# Redesigning a minibinder for an RloB-like protein

The target is an RloB-like protein: MRERREAFRDARLIVIASEGKATERIYFKALAKEYTNPRVHVHILERSIDEQNNSSPEHVLKQLNDYKSQYELEADDELWLVADKDRWTEAMLSRVATECSQEVAMHMALSNPCFELWLLLHIEDAASLPPEEQKQWMENRRKSRNADPYLKVRLRKNMGSYHESSYDALALIAHVEDAIERARALDENPNDRWPQTLGTRVYLLAESVMNRN

The starting binder is: MHAQIETLEELDAFKEEFQKRAAKAIEEGDFEDEDIEEFREEAEEAFADAREAVEAGNEVLGSIQVWEDNDVELEFQYRRGGKLYVFSAELS

Computed backbone of the complex, before any changes:
Amino acid sequence: MRERREAFRDARLIVIASEGKATERIYFKALAKEYTNPRVHVHILERSIDEQNNSSPEHVLKQLNDYKSQYELEADDELWLVADKDRWTEAMLSRVATECSQEVAMHMALSNPCFELWLLLHIEDAASLPPEEQKQWMENRRKSRNADPYLKVRLRKNMGSYHESSYDALALIAHVEDAIERARALDENPNDRWPQTLGTRVYLLAESVMNRN
Amino acid sequence: MHAQIETLEELDAFKEEFQKRAAKAIEEGDFEDEDIEEFREEAEEAFADAREAVEAGNEVLGSIQVWEDNDVELEFQYRRGGKLYVFSAELS
């Protein structure tokens, strides 16, 4: 006779699909583990075969739709598309956002310019920086063709070491409440489909994972 | 990879696919022997739980996810009486 495993509560399912980088997976797995809750189960989707060559928000949306077609969702379940603003055209992002809005359970969490902004908000209050510095964050430029983008460089300096596939997410998550507050402060137009300037909607997903609604 | 599992035959087929993908990930990855052994034990338990769920008449969603760093996640989900049940194993 076997004992039943944990997670047998009336839990809501949160499905997360992203552009397929390990960065998001590492973060959300760590967040779910630190904020273990019998009422929330987080399921992170792997990159599809198509996404191993190129990842786009349209492919991520297809991934979520395929999952939805195979699994009967309950009313409180959520499907989240996580994407960077700076890699894709606004026309594509607009099409994806429109499709997400047609499904009550489906949400889009864009970061402008990219997910590393969300990570940096665990460490720094971007809204309190001089406007010129905020512009550097938003532009996220490389110093040269072979250099990393500005936000990645800044994140590495703050953490002492950082690699998008192997970083200390737990150290960041210790400050997740600050990150949420800082991201909300940046999000001046929350009714826009995504932040038009420096900002991220990942804080909404984080609140859901933490069961804060 | 995700699959709806309604019969033991489907579960057995899913297990064969899992073993192939896990073996490849273990060969290509850089995991400690102790972590591999723990993963195999967890996977056997998850398959045993999935088998019980299928025998009880539940429709089980199985997932095998292999990441770029060769981390492997095995997960089974089903709903019964409005409750979500999850059985899993992870190699990382």

Every structure and binding outcome here is computed by a model, and none has been measured.

## Trial 1: E42L

The binder's Glu42, in helix 2, has no stable contact with the target. If I had to sum up the prediction for E42L in a word, it'd be neutral. Leu42 rests against target Arg2, and binder Glu45 gains a salt bridge to that arginine, but these contacts apparently add little. The starting design remains the baseline.

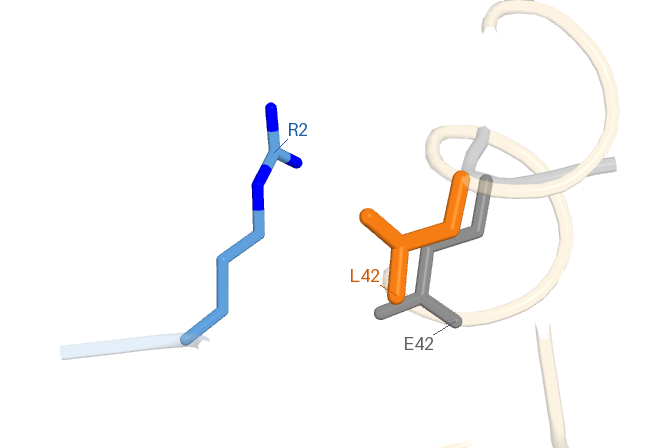
E42L beside target Arg2, with the old side chain gray, the new one orange and the target blue. These views use one predicted model apiece and draw its polar contacts as dashes; the description keeps to bonds found in a majority of the models.

## Trial 2: Q4V and R79N

Binder Gln4, in strand 1, hydrogen-bonds to target Gln70's backbone. Binder Arg79, in strand 3, touches target Glu74 and forms a salt bridge with Asp77. Predicted affinity, with the baseline as reference, decreases sharply. The variant has no reliable pose. Losing those polar links may explain the drop, though neither replacement can be singled out.

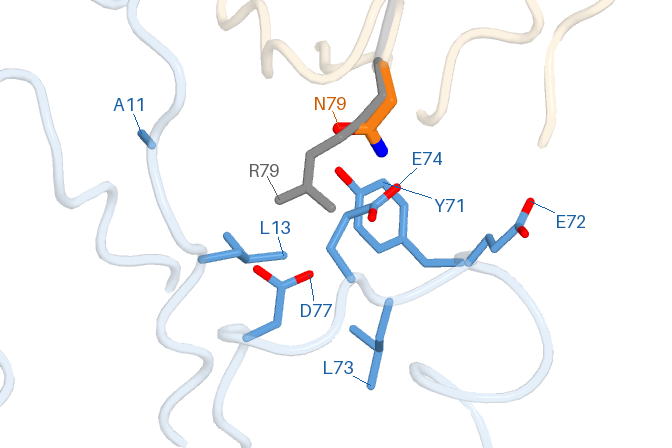
R79N on the earlier design's pose, near target Tyr71, Glu74 and Asp77.

## Trial 3: E75D and L84Y

Binder Glu75, in strand 3, hydrogen-bonds to target His41 and His43, while Leu84, in strand 4, sits against target Leu13 and His41. What happens to modelled binding is that it goes far down. No dependable pose emerges. The shorter aspartate may miss the histidines, or tyrosine may crowd the leucine's site.

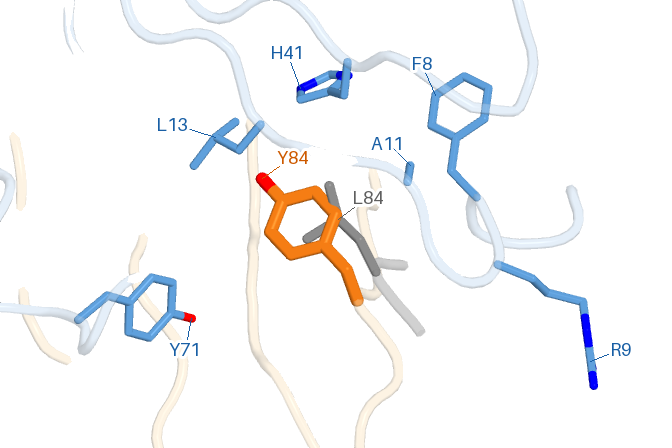
L84Y near target Phe8, Leu13 and His41.

## Trial 4: Q65Y and G82N

Binder Gln65, in strand 2, hydrogen-bonds to the target backbone at Ile44 and Glu46. The binder's loop residue Gly82 grazes target Asp10. This pair is likely a major setback. The model cannot settle on a placement, possibly because a bulky tyrosine cannot reproduce glutamine's hydrogen bonds, or because the loop needs glycine's flexibility.

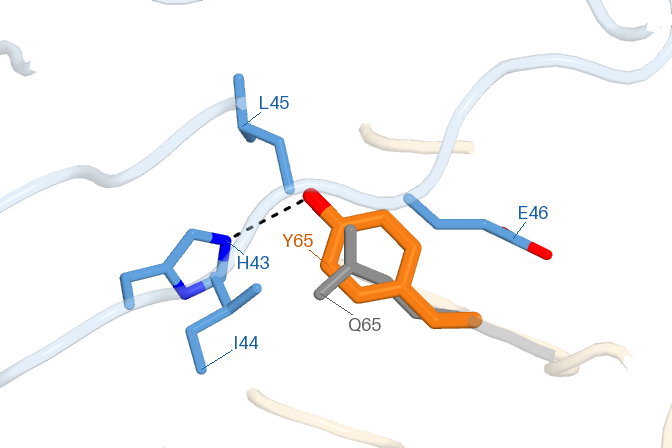
Q65Y beside target Ile44, Leu45 and Glu46.

## Trial 5: Q77W and V86Y

Binder Gln77, in strand 3, hydrogen-bonds to target Tyr67, and Val86, in strand 4, leans on target His41. If I had to sum up this prediction briefly, it'd be far worse. The pose is too uncertain to read, but two large aromatic side chains may not fit between the binder's sheet and the target.

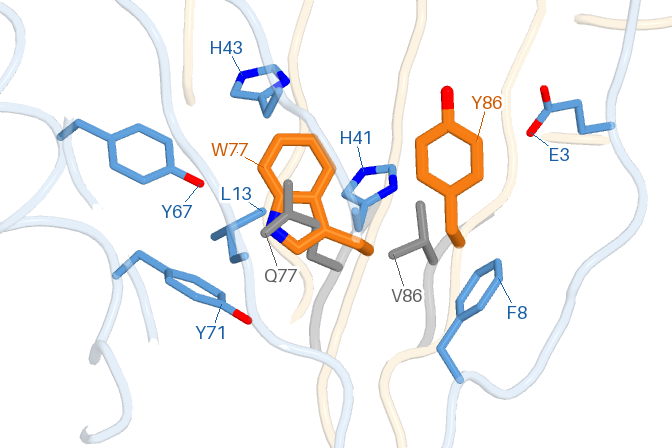
Q77W and V86Y near target Phe8, His41, Tyr67 and Tyr71.

## Trial 6: E42D and W67F

Binder Glu42 still lacks a lasting partner, while Trp67, in strand 2, lies against target Arg25, Ile44, Leu45 and Glu46. Computed affinity increases relative to the baseline, and both replacements carry forward. Asp42 forms a salt bridge with target Arg2, and Phe67 keeps the contacts with Arg25 and Glu46. The shorter acid may place its charge better, or the smaller ring may fit more easily; this trial cannot separate the two.

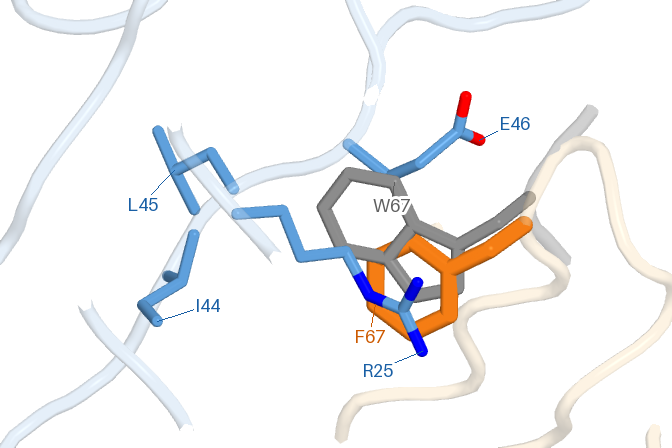
W67F beside target Arg25, Ile44, Leu45 and Glu46.

## Trial 7: E73D and S88W

Binder Glu73, in strand 3, forms a salt bridge with target Lys29, while Ser88, in strand 4, makes no consistent contact. What happens to predicted binding is that it plunges. Without a trustworthy pose, I can only suggest that aspartate falls short of the lysine or that tryptophan gets in the way.

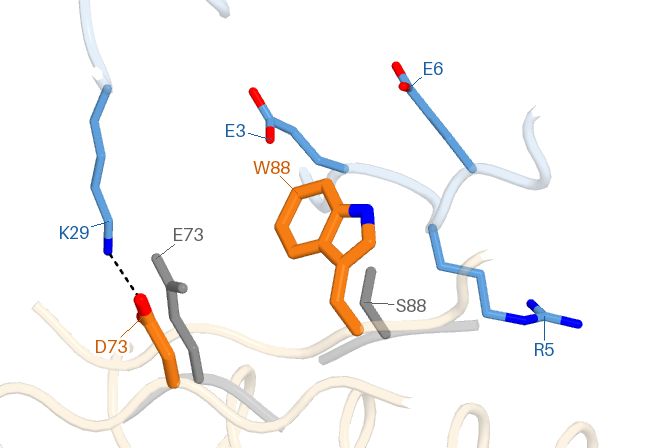
E73D and S88W with target Arg5, Glu6 and Lys29.

## Trial 8: E45K and Q65M

Binder Glu45, in helix 2, brushes target Met1 and Arg2, and binder Gln65 holds the target backbone at Ile44 and Glu46. These replacements are likely a setback. Lys45 finds no stable partner, although binder Glu38 now touches target Arg2. Met65 still lies against target Leu45 and Glu46 but lacks the amide that makes glutamine's hydrogen bonds, a plausible cause of the decline.

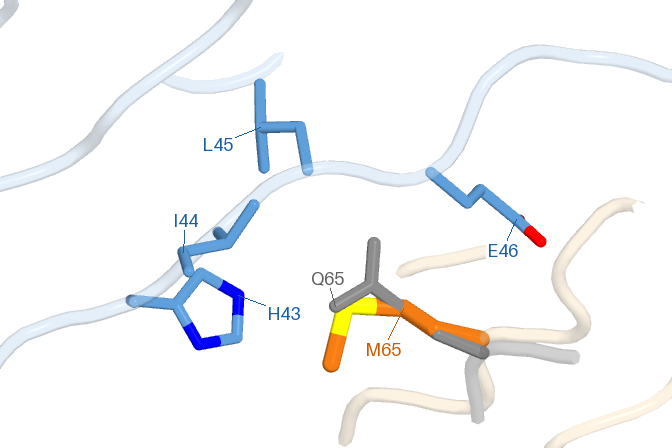
Q65M beside target Ile44, Leu45 and Glu46.

## Trial 9: A3V and N70H

Binder Ala3, in strand 1, just reaches target Gln70, and the binder's own Asn70, in strand 3, has no regular target contact. In a word, the prediction is better, and both replacements join the baseline. Neither residue gains a contact, but binder Lys83 now meets target Arg9, and binder Leu84 meets target Ala11. The contacts at the replaced positions do not explain the gain.

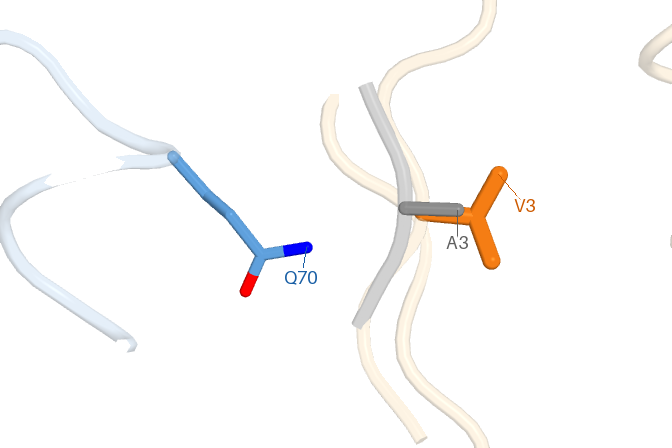
A3V beside target Gln70.

## Trial 10: Q4R

Binder Gln4 hydrogen-bonds to the backbone of target Gln70. Following Q4R, predicted affinity is maintained, and the baseline stays unchanged. Arg4 keeps the bond and adds some packing against Gln70, suggesting that either long hydrogen-bond donor can serve here.

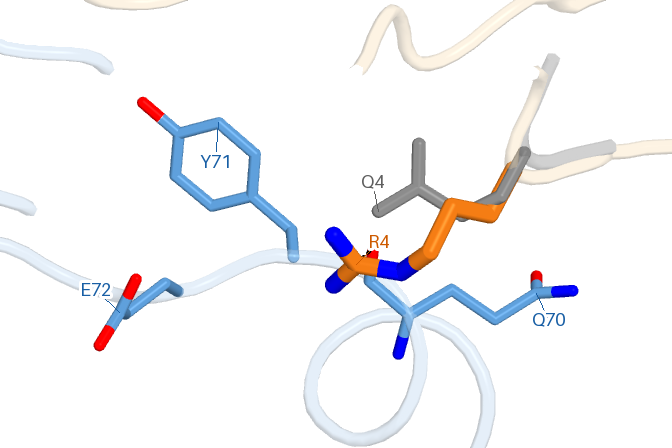
Q4R near target Gln70, Tyr71 and Glu72.

## Trial 11: K83R and L84D

In strand 4, binder Lys83 touches target Arg9 despite their like charges. Its neighbor Leu84 contacts target Ala11 and His41 and pairs backbones with Phe8. What happens to computed binding is that it drops steeply. The binder adopts a different pose in which neither new residue holds the target. Placing a charged aspartate on a partly nonpolar patch may be responsible, though K83R could contribute.

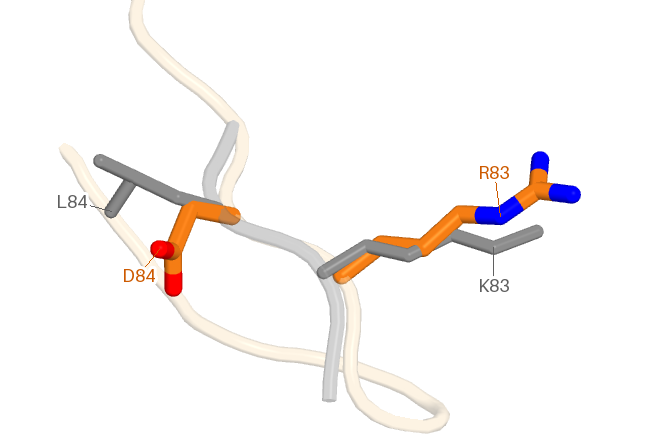
K83R and L84D, with the old binder laid onto the variant's pose.

## Trial 12: Q77V

Binder Gln77 hydrogen-bonds to target Tyr67. Q77V is likely an improvement, and it enters the baseline. Val77 gives up that bond and nestles against target Tyr71. Elsewhere, binder Asp49 shifts from target Arg5 to Arg4, and binder Lys83 loses its packing with target Arg9. A compact nonpolar side chain seems to suit this aromatic patch better than a flexible amide.

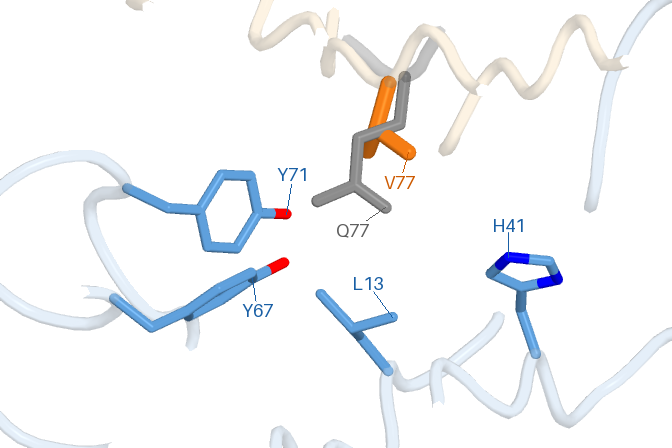
Q77V among target Leu13, His41, Tyr67 and Tyr71.

## Trial 13: V66I

Binder Val66, in strand 2, hydrogen-bonds through its backbone to target Glu46. My one word for the V66I prediction would be neutral, so valine stays. Ile66 keeps the bond, which probably depends little on one extra side-chain carbon. Binder Glu45 gains contact with target Arg2, while binder Asp49 loses its packing against target Arg4.

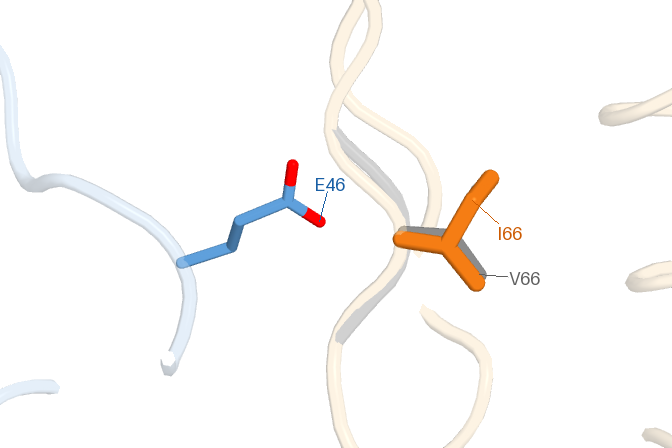
V66I beside target Glu46.

## Trial 14: E38L and Q65L

Binder Glu38, in helix 2, forms a salt bridge with target Arg2, and binder Gln65 bonds to the target backbone. Against the baseline, modelled affinity decreases greatly. Leu38 only skims target Met1, and Leu65 touches target Glu46 without hydrogen bonding. Extra packing by binder Asp71, Glu75 and Lys83 apparently cannot make up for the lost polar links.

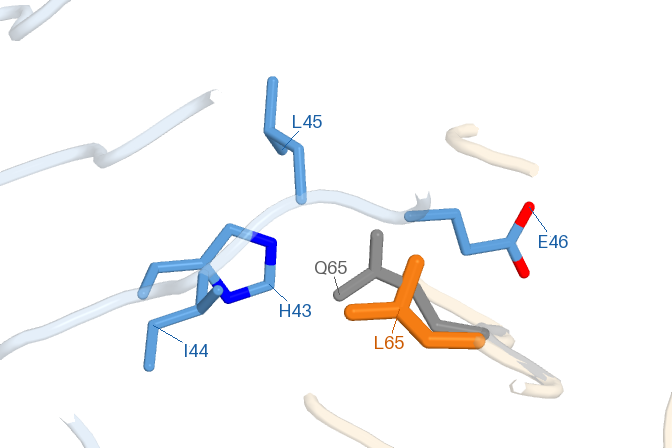
Q65L beside target Ile44, Leu45 and Glu46.

## Trial 15: V3S and E68A

Binder Val3 lightly touches target Gln70. Glu68, in a binder loop, lies against target Lys21 and forms a salt bridge with Arg47. What happens to expected binding is that it falls a long way. Ser3 still grazes Gln70, but Ala68 loses both partners, and the backbones of binder Met1 and Val66 release target Glu46. Removing the acid may loosen this whole edge, although V3S could share the blame.

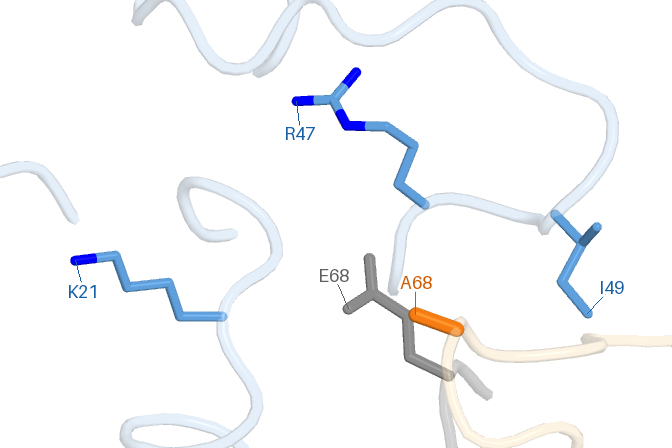
E68A near target Lys21, Arg47 and Ile49.

## Trial 16: V66Y and V86T

Binder Val66 bonds through its backbone to target Glu46, and binder Val86 rests on target Phe8 and His41. The pair is likely a large setback. Tyr66 retains its bond, while Thr86 keeps His41 but loses Phe8. Binder Gly82 and Lys83 gain contacts, but binder Met1 loses its bond to target Glu46, and binder Glu68 leaves target Lys21. Polar threonine may suit Phe8 poorly, or the bulky tyrosine may disturb its neighbors.

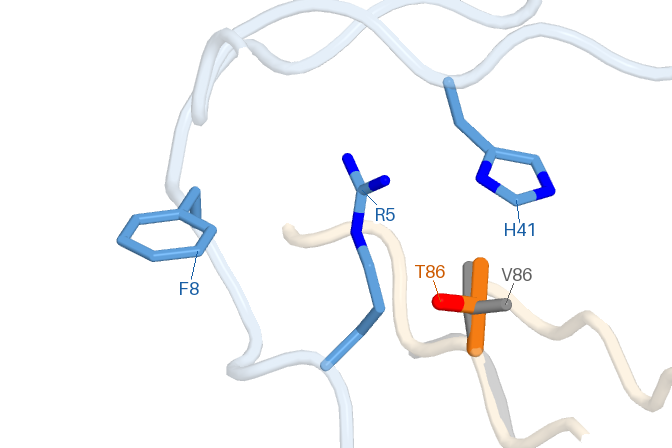
V86T near target Arg5, Phe8 and His41.

## The resulting design

The best design comes from trial 12 and carries A3V, E42D, W67F, N70H and Q77V. It is predicted to bind far better than the starting binder, with a confidently modelled interface.

Its sequence is: MHVQIETLEELDAFKEEFQKRAAKAIEEGDFEDEDIEEFREDAEEAFADAREAVEAGNEVLGSIQVFEDHDVELEFVYRRGGKLYVFSAELS

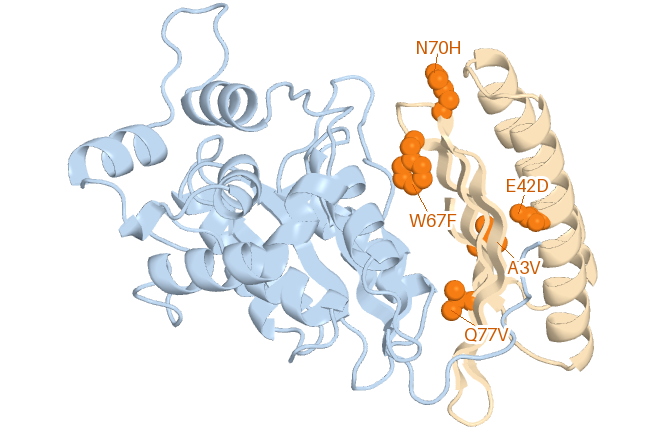
The final complex, with the target pale blue, the binder pale orange and the replaced side chains as orange spheres.

## What this target wants from a binder

The predictions favor acids facing the target's basic residues. Binder Glu38 and Asp42 pair with target Arg2, Asp49 with target Arg4, and Glu68 with target Arg47. Binder Asp69, Asp71, Glu73 and Glu90 gather around target Arg25 and Lys29. Binder Arg79 supplies the opposite charge for target Asp77.

They also favor well-placed hydrogen bonds, notably from binder Gln65 to the target backbone and from binder Glu75 to target His41 and His43. Every variant lacking Gln65 fares worse, though each carries a second replacement.

For packing, the models prefer modest nonpolar side chains: binder Leu61 and Val77 against target Tyr71, and binder Leu84 and Val86 against target Phe8. Phenylalanine suffices at binder position 67, and Q4R and V66I are tolerated.

The predictions argue against shortening or removing acids that already have partners, adding bulky aromatics to the binder's sheet, and putting polar groups at binder positions 84 and 86. These warnings all come from paired replacements, so they are less certain than the preference for valine over glutamine at position 77, which is tested alone.